# Mutations at the interface between a nanobody and an acyl carrier protein

The target, an acyl carrier protein from Actinomycetes, presents a helical surface rich in leucine, valine and alanine, with acidic residues along its edge. A binder here has two chemical tasks. It must fit against aliphatic side chains that offer no hydrogen bonds, and it must accommodate nearby carboxylates that are costly to remove from water.

Target sequence: MPVADRLHSVFVTALELVPDDDVEHLQHRDHPRWDSLGHLALVVAIEDEFEVELTSDQLIGISSFAAALSTLRELGVRD

Starting nanobody (VHH) sequence: EVQLVESGGGVVQPGGSLRLSCVASRITYPLKLMAWYRQTPGNQRDWLATIISNGYAAYADSVKGRFTVSRDNAKNTVYLQMNSLRPEDTALYYCRDMLYDYWGQGTLVTVSS

Predicted structure:
Amino acid sequence: MPVADRLHSVFVTALELVPDDDVEHLQHRDHPRWDSLGHLALVVAIEDEFEVELTSDQLIGISSFAAALSTLRELGVRD
Amino acid sequence: EVQLVESGGGVVQPGGSLRLSCVASRITYPLKLMAWYRQTPGNQRDWLATIISNGYAAYADSVKGRFTVSRDNAKNTVYLQMNSLRPEDTALYYCRDMLYDYWGQGTLVTVSS
Repeated sequence: MPVADRLHSVFVTALELVPDDDVEHLQHRDHPRWDSLGHLALVVAIEDEFEVELTSDQLIGISSFAAALSTLRELGVRD
Repeated sequence: EVQLVESGGGVVQPGGSLRLSCVASRITYPLKLMAWYRQTPGNQRDWLATIISNGYAAYADSVKGRFTVSRDNAKNTVYLQMNSLRPEDTALYYCRDMLYDYWGQGTLVTVSS
């Protein structure tokens, strides 16, 4: 299963998103569910799904779906 | 079964400080996503702070700058340092494992003159 598809599912579940939410255009602090609490829930869910450990700099840098995907690619997560 | 036990609540004057502890026992997994909540009678539990395994933390605006969450992984313990306490901080304070949805029994904090 493509990394992007797995990551999309993680965003939906961890942030409790509804079908109308556009995951690829979400921004940290712009969406009501992606606040400080939602961010930490999202980071832990990403670490669990992809079996990675994010540094504090990496978790701060995950401000969008594209940033999260890029971070996973840098960690060596492949399709 | 994981058990979370809060302690450190008590009576304190406005402007005072308290440190709450949450000890997790019977742990078979790392504590990954731990939080503090509080509840006043007739209201829902309010989120205050969350801390993840590497120590990174987030806070509700109502307590930012006054409360600090921290952890001691060797003791399976999470702390809430509460400074500059106000009468509106009077509540039952709960520890929660947000990943598995376990709650402690709560510890009462009363802030009054």

All structures, and all judgments of whether a mutation helps, harms or preserves binding, come from computation rather than measurement. Residues are numbered sequentially along each chain, not by an antibody scheme. Each mutant is compared with the parent, meaning the best design up to that point.

In the starting model, the binder's L33, T50, I52, Y56 and A58 surround target L40, while its W47, T50 and M98 meet target L37. Binder K32 forms a salt bridge with target D48.

## CDR1 and CDR2 along the target's helical face

If K32→F is tested, it should come out far behind the parent. The mutation removes the CDR1 charge that pairs with target D48, and the mutant cannot be placed on the target with confidence. A phenyl ring probably makes a poor substitute for lysine beside a carboxylate.

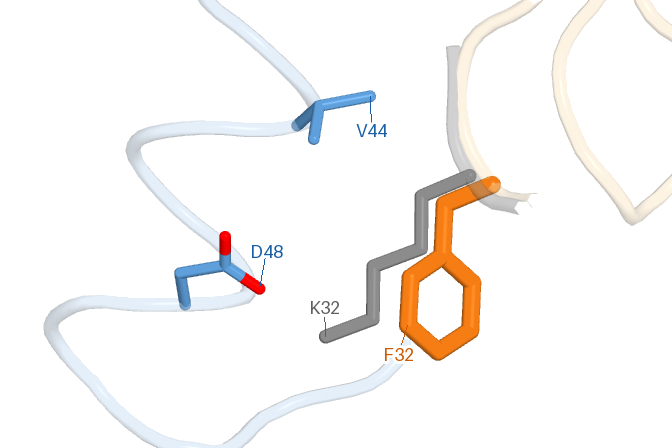
K32→F laid onto the parent's pose near target V44 and D48, with the old side chain in gray, the new one in orange and target residues in blue. These views use one predicted model apiece and draw its polar contacts as dashes; the text counts only contacts that most of the models share.

Computed against the parent, I52→L is strongly negative for binding. The original CDR2 isoleucine lies against target L40 and V44, whereas the leucine mutant has no reliable pose. Since the two side chains match in size and are both hydrophobic, the position of the branch appears to matter.

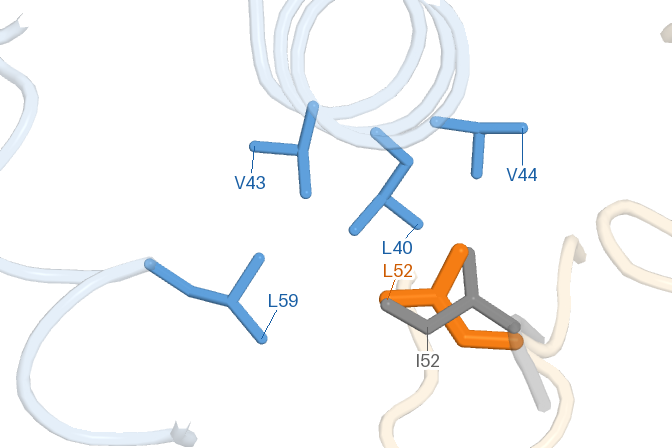
I52→L with target L40, V43, V44 and L59.

For A58→D, the predicted consequence is that binding worsens sharply. This CDR2 alanine sits against target S36 and L40, and no convincing complex emerges with aspartate. A larger, charged group would plausibly have to shed water beside the target leucine without gaining a partner.

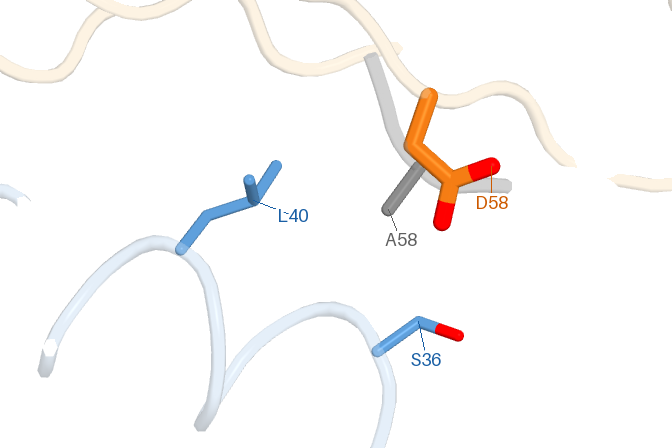
A58→D with target S36 and L40.

If N54→R is tested, it should come out about level with the parent. The CDR2 asparagine only grazes target L54, T55 and S56, while arginine forms a salt bridge with target E47 and a hydrogen bond to the backbone of target L54. Binder Y56 also gains a hydrogen bond to target S56, but binder T50, Y56 and A58 all lose their packing against target L40. The polar gains and hydrophobic losses may cancel, and the mutation is not kept.

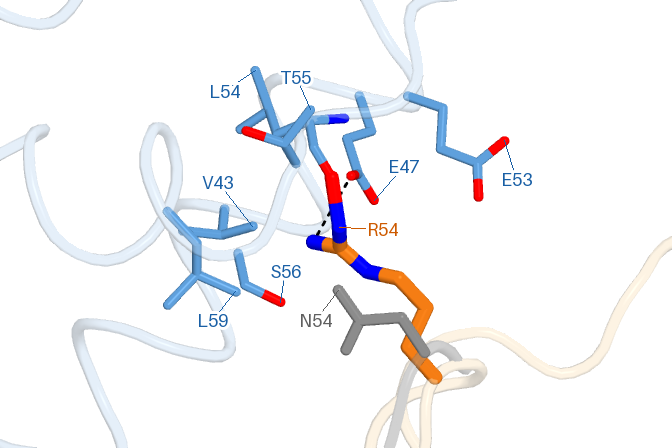
N54→R with target V43, E47, E53, L54, T55, S56 and L59.

The computed effect of T50→M on binding is strongly negative. Threonine at this CDR2 position contacts target L37 and L40, and the methionine mutant finds no dependable placement. Methionine suits leucines chemically, so the likelier problem is too little room for its length.

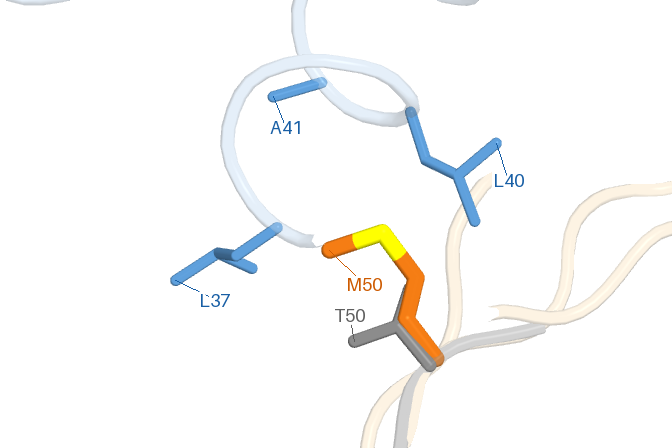
T50→M with target L37, L40 and A41.

With N54→D, predicted binding worsens greatly. The asparagine's light contact with target L54, T55 and S56 gives way to an uncertain pose. Aspartate is almost the same shape, which suggests that its charge is unwelcome near target E47 and E53. That reading also fits the tolerance of arginine here.

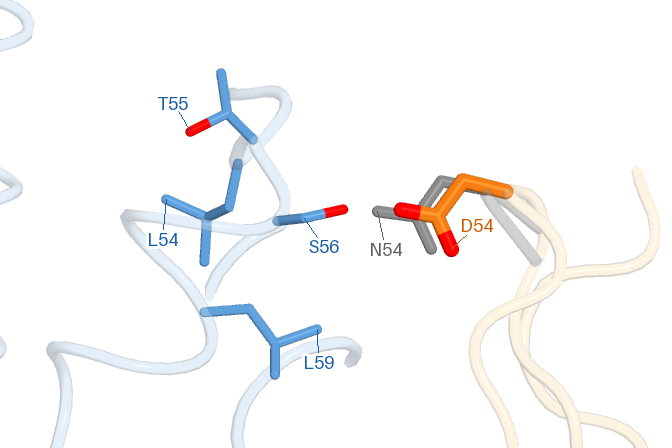
N54→D with target L54, T55, S56 and L59.

If A57→V is tested, it should fall behind the parent. This CDR2 alanine makes only marginal contact with target L40, and the mutant's position on the target is unresolved. So faint a contact does not explain the loss.

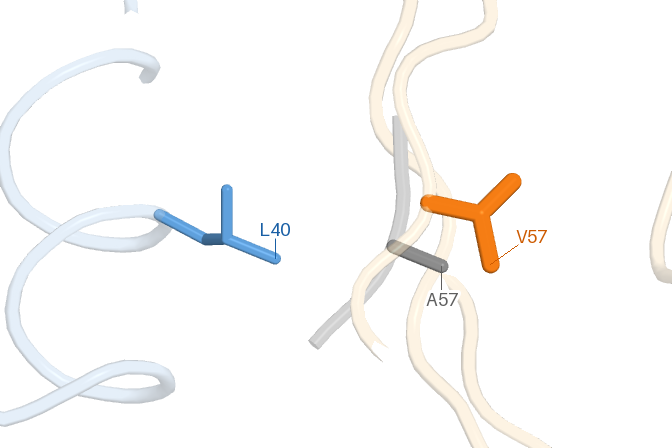
A57→V with target L40.

Computed against the parent, L33→Y is strongly unfavorable for binding. The CDR1 leucine rests on target L40, A41 and V44, and tyrosine yields no trustworthy pose. Its long, rigid ring and polar hydroxyl probably cannot be accommodated so close to the helix.

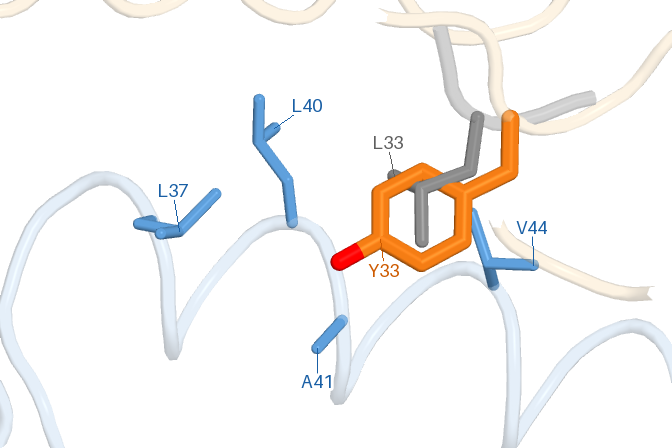
L33→Y with target L37, L40, A41 and V44.

## The acidic edge and the patch around target L37

For S53→R, the prediction is that binding improves. The CDR2 serine has no consistent contact with the target, whereas arginine reaches target E53 and forms a salt bridge. Unlike the arginine at binder position 54, it adds a charge pair with no accompanying loss of packing, which may account for the gain. S53→R is carried forward into a new parent.

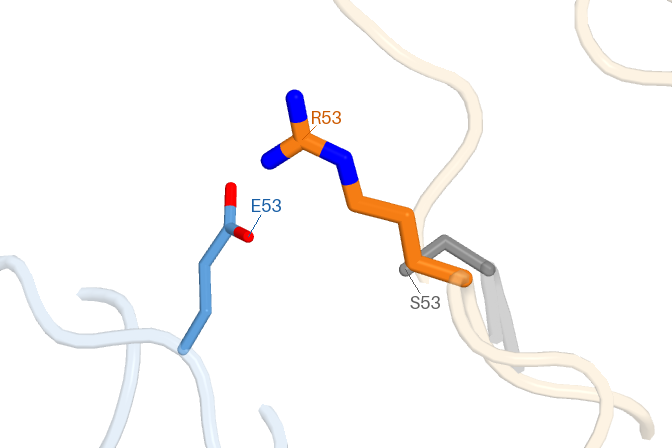
S53→R with target E53.

If K32→F is tested on this parent, it should come out far behind. The lysine here lies against target V44 and D48 and keeps its salt bridge to the latter, while the phenylalanine mutant again lacks a reliable pose. The added charge pair at binder R53 does not seem to make this one dispensable.

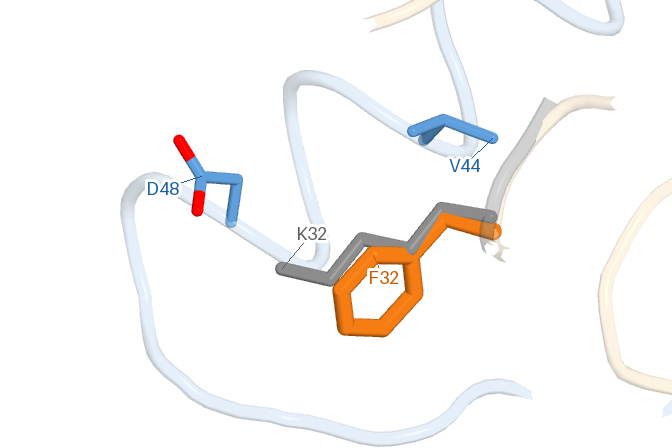
K32→F with target V44 and D48.

Computed against the parent, T50→A is positive for binding. Threonine packs against target L37 and L40, but alanine only brushes them, and binder L33 also loses its packing with target V44. These reduced contacts do not explain the improvement. Together with the methionine result, however, it suggests a tight space where a small side chain eases crowding or avoids burying a hydroxyl. The parent now carries T50→A/S53→R.

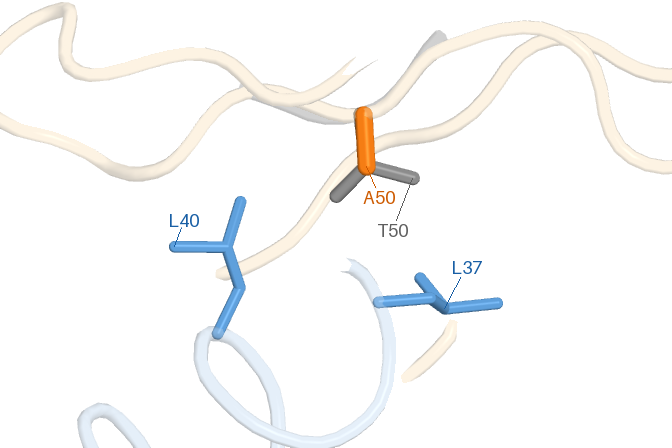
T50→A with target L37 and L40.

With K32→F in this new background, predicted binding worsens. The lysine's packing against target V44 and D48 and its salt bridge are replaced by a glancing contact between the ring and V44. The penalty is less severe than before, but its direction is the same in each parent, supporting the inference that target D48 needs a positive partner.

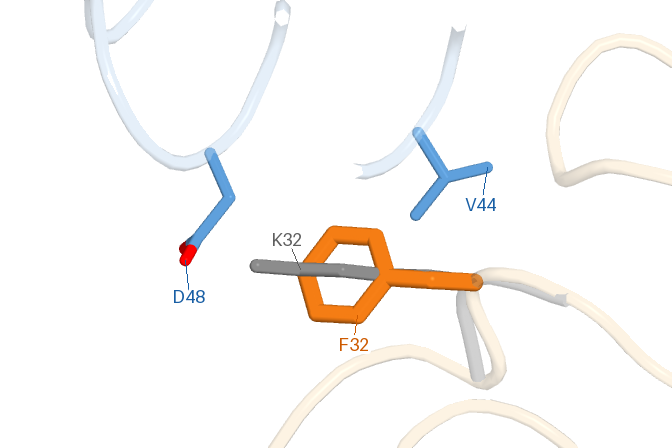
K32→F beside target V44 and D48.

## The residues surrounding target L40

If Y56→R is tested, it should trail the parent by a wide margin. The CDR2 tyrosine spans target L40, L59 and I60, and arginine retains only the first two. Binder L33 regains target V44, while binder K32 loses its packing against target D48. A broad aromatic ring probably covers this nonpolar patch better than a flexible, charged chain, even on an acidic protein.

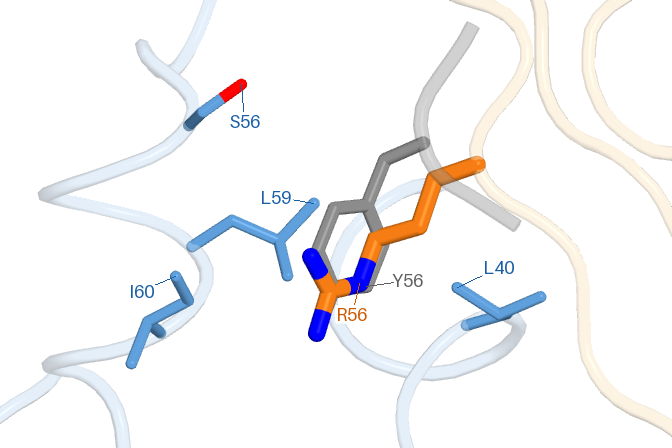
Y56→R with target L40, S56, L59 and I60.

The computed outcome of L33→A is negative for binding. Leucine contacts target L40 and A41 in this parent, whereas alanine contacts target V44 instead. In CDR3, binder M98 picks up target A41 and binder L99 picks up target D48, but binder K32 stops packing against D48. The new contacts apparently fail to compensate. With tyrosine also disfavored, the position seems to call for a medium-sized aliphatic group.

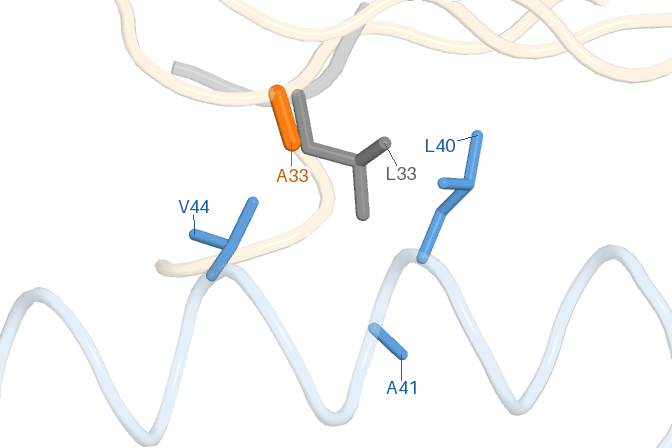
L33→A with target L40, A41 and V44.

For A57→F, the model predicts that binding worsens markedly. Both the old and the new side chain scarcely reach target L40, so the contacts offer no explanation. Because valine also loses here, added bulk may disturb the shape of CDR2 itself.

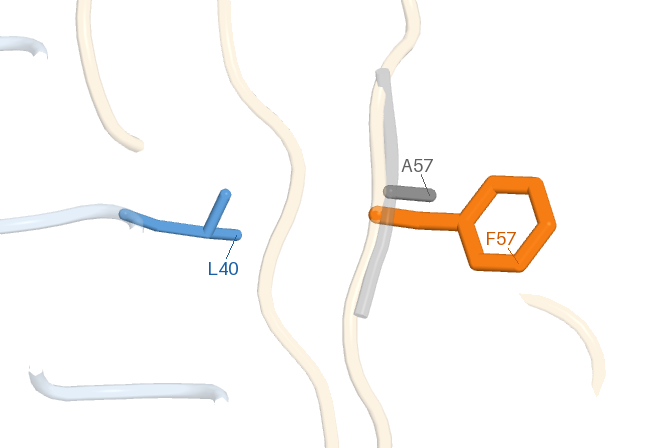
A57→F with target L40.

If A58→P is tested, it should land far behind the parent. Proline keeps the alanine's contact with target L40 but loses target S36, and binder Y56 no longer packs against target L59 and I60. Elsewhere, binder L33 gains target V44 and binder L99 gains target A45 and D48. Proline restricts the backbone and removes an amide hydrogen, so it may distort CDR2 and shift the binder on the helix.

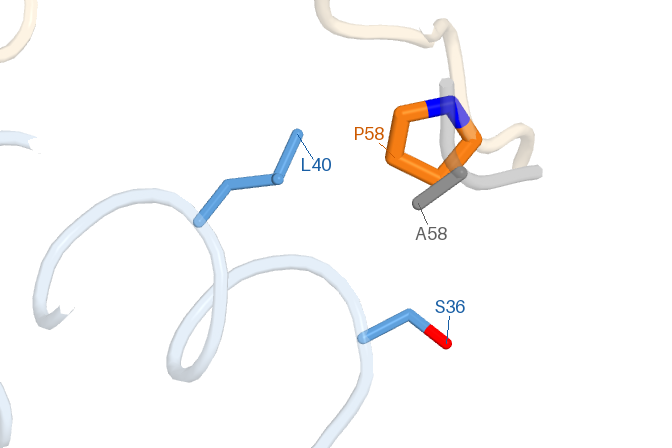
A58→P with target S36 and L40.

## Peripheral positions in CDR3 and CDR2

Computed against the parent, L99→I is favorable for binding. The CDR3 leucine packs against target V44, while isoleucine only skims it. No new contact accounts for the gain, although branching nearer the backbone might suit the loop's conformation. The mutation is kept, giving a parent with T50→A/S53→R/L99→I.

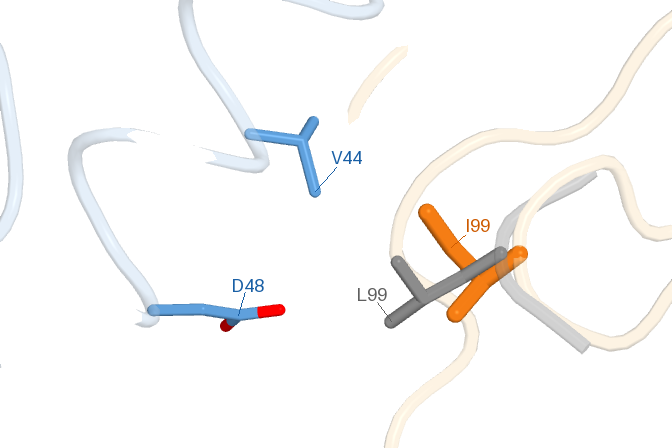
L99→I with target V44 and D48.

With I51→S, predicted binding holds at about the parent's level. Isoleucine and serine alike make minimal contact with target L40, which suggests that this CDR2 side chain contributes little to the interface. The parent keeps its isoleucine.

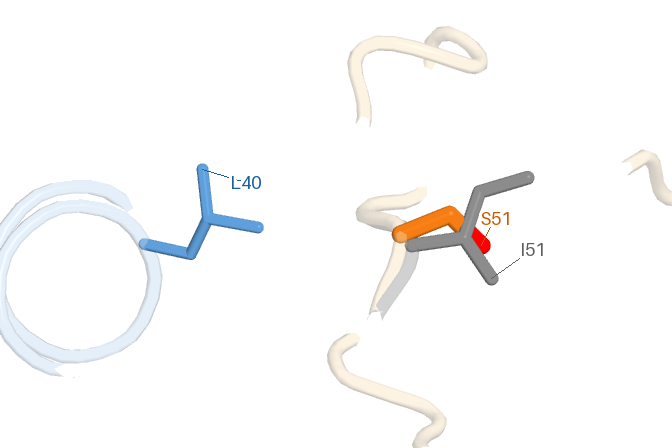
I51→S with target L40.

## The interface as a whole

The best design overall is T50→A/S53→R/L99→I. It is predicted to bind far better than the starting nanobody, and its interface is modelled with confidence.

Final sequence: EVQLVESGGGVVQPGGSLRLSCVASRITYPLKLMAWYRQTPGNQRDWLAAIIRNGYAAYADSVKGRFTVSRDNAKNTVYLQMNSLRPEDTALYYCRDMIYDYWGQGTLVTVSS

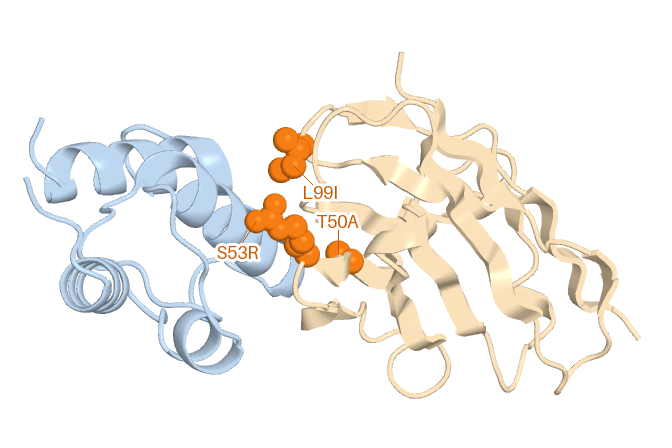
The whole final complex, with the target in pale blue, the binder in pale orange and the side chains of T50→A/S53→R/L99→I as orange spheres.

The predictions favor a closely fitted hydrophobic surface centered on target L40. Binder L33 supplies a medium aliphatic chain for target L40 and A41, and binder I52 a β-branched one for target L40 and V44. The aromatic ring of binder Y56 covers target L40, L59 and I60, while the small binder A58 fits against target S36 and L40. The binder's framework W47 and CDR3 M98 cover target L37, although no mutant tests either position.

Around this core, the predictions favor positive charges that reach target carboxylates without disturbing the packing, namely binder K32 for target D48 and binder R53 for target E53. The latter pair appears when the arginine is introduced, but it is not among the main contacts of the final model. Alanine is preferred at binder position 50 and isoleucine at 99, even though each touches the target less than the residue it replaces.

On the binder, the predictions argue against extra bulk at positions 50 and 57, negative charge at 54 and 58, and proline at 58. They also disfavor a much larger or smaller residue at 33, altered branching at 52, and trading the ring at 56 for a charge or the charge at 32 for a ring.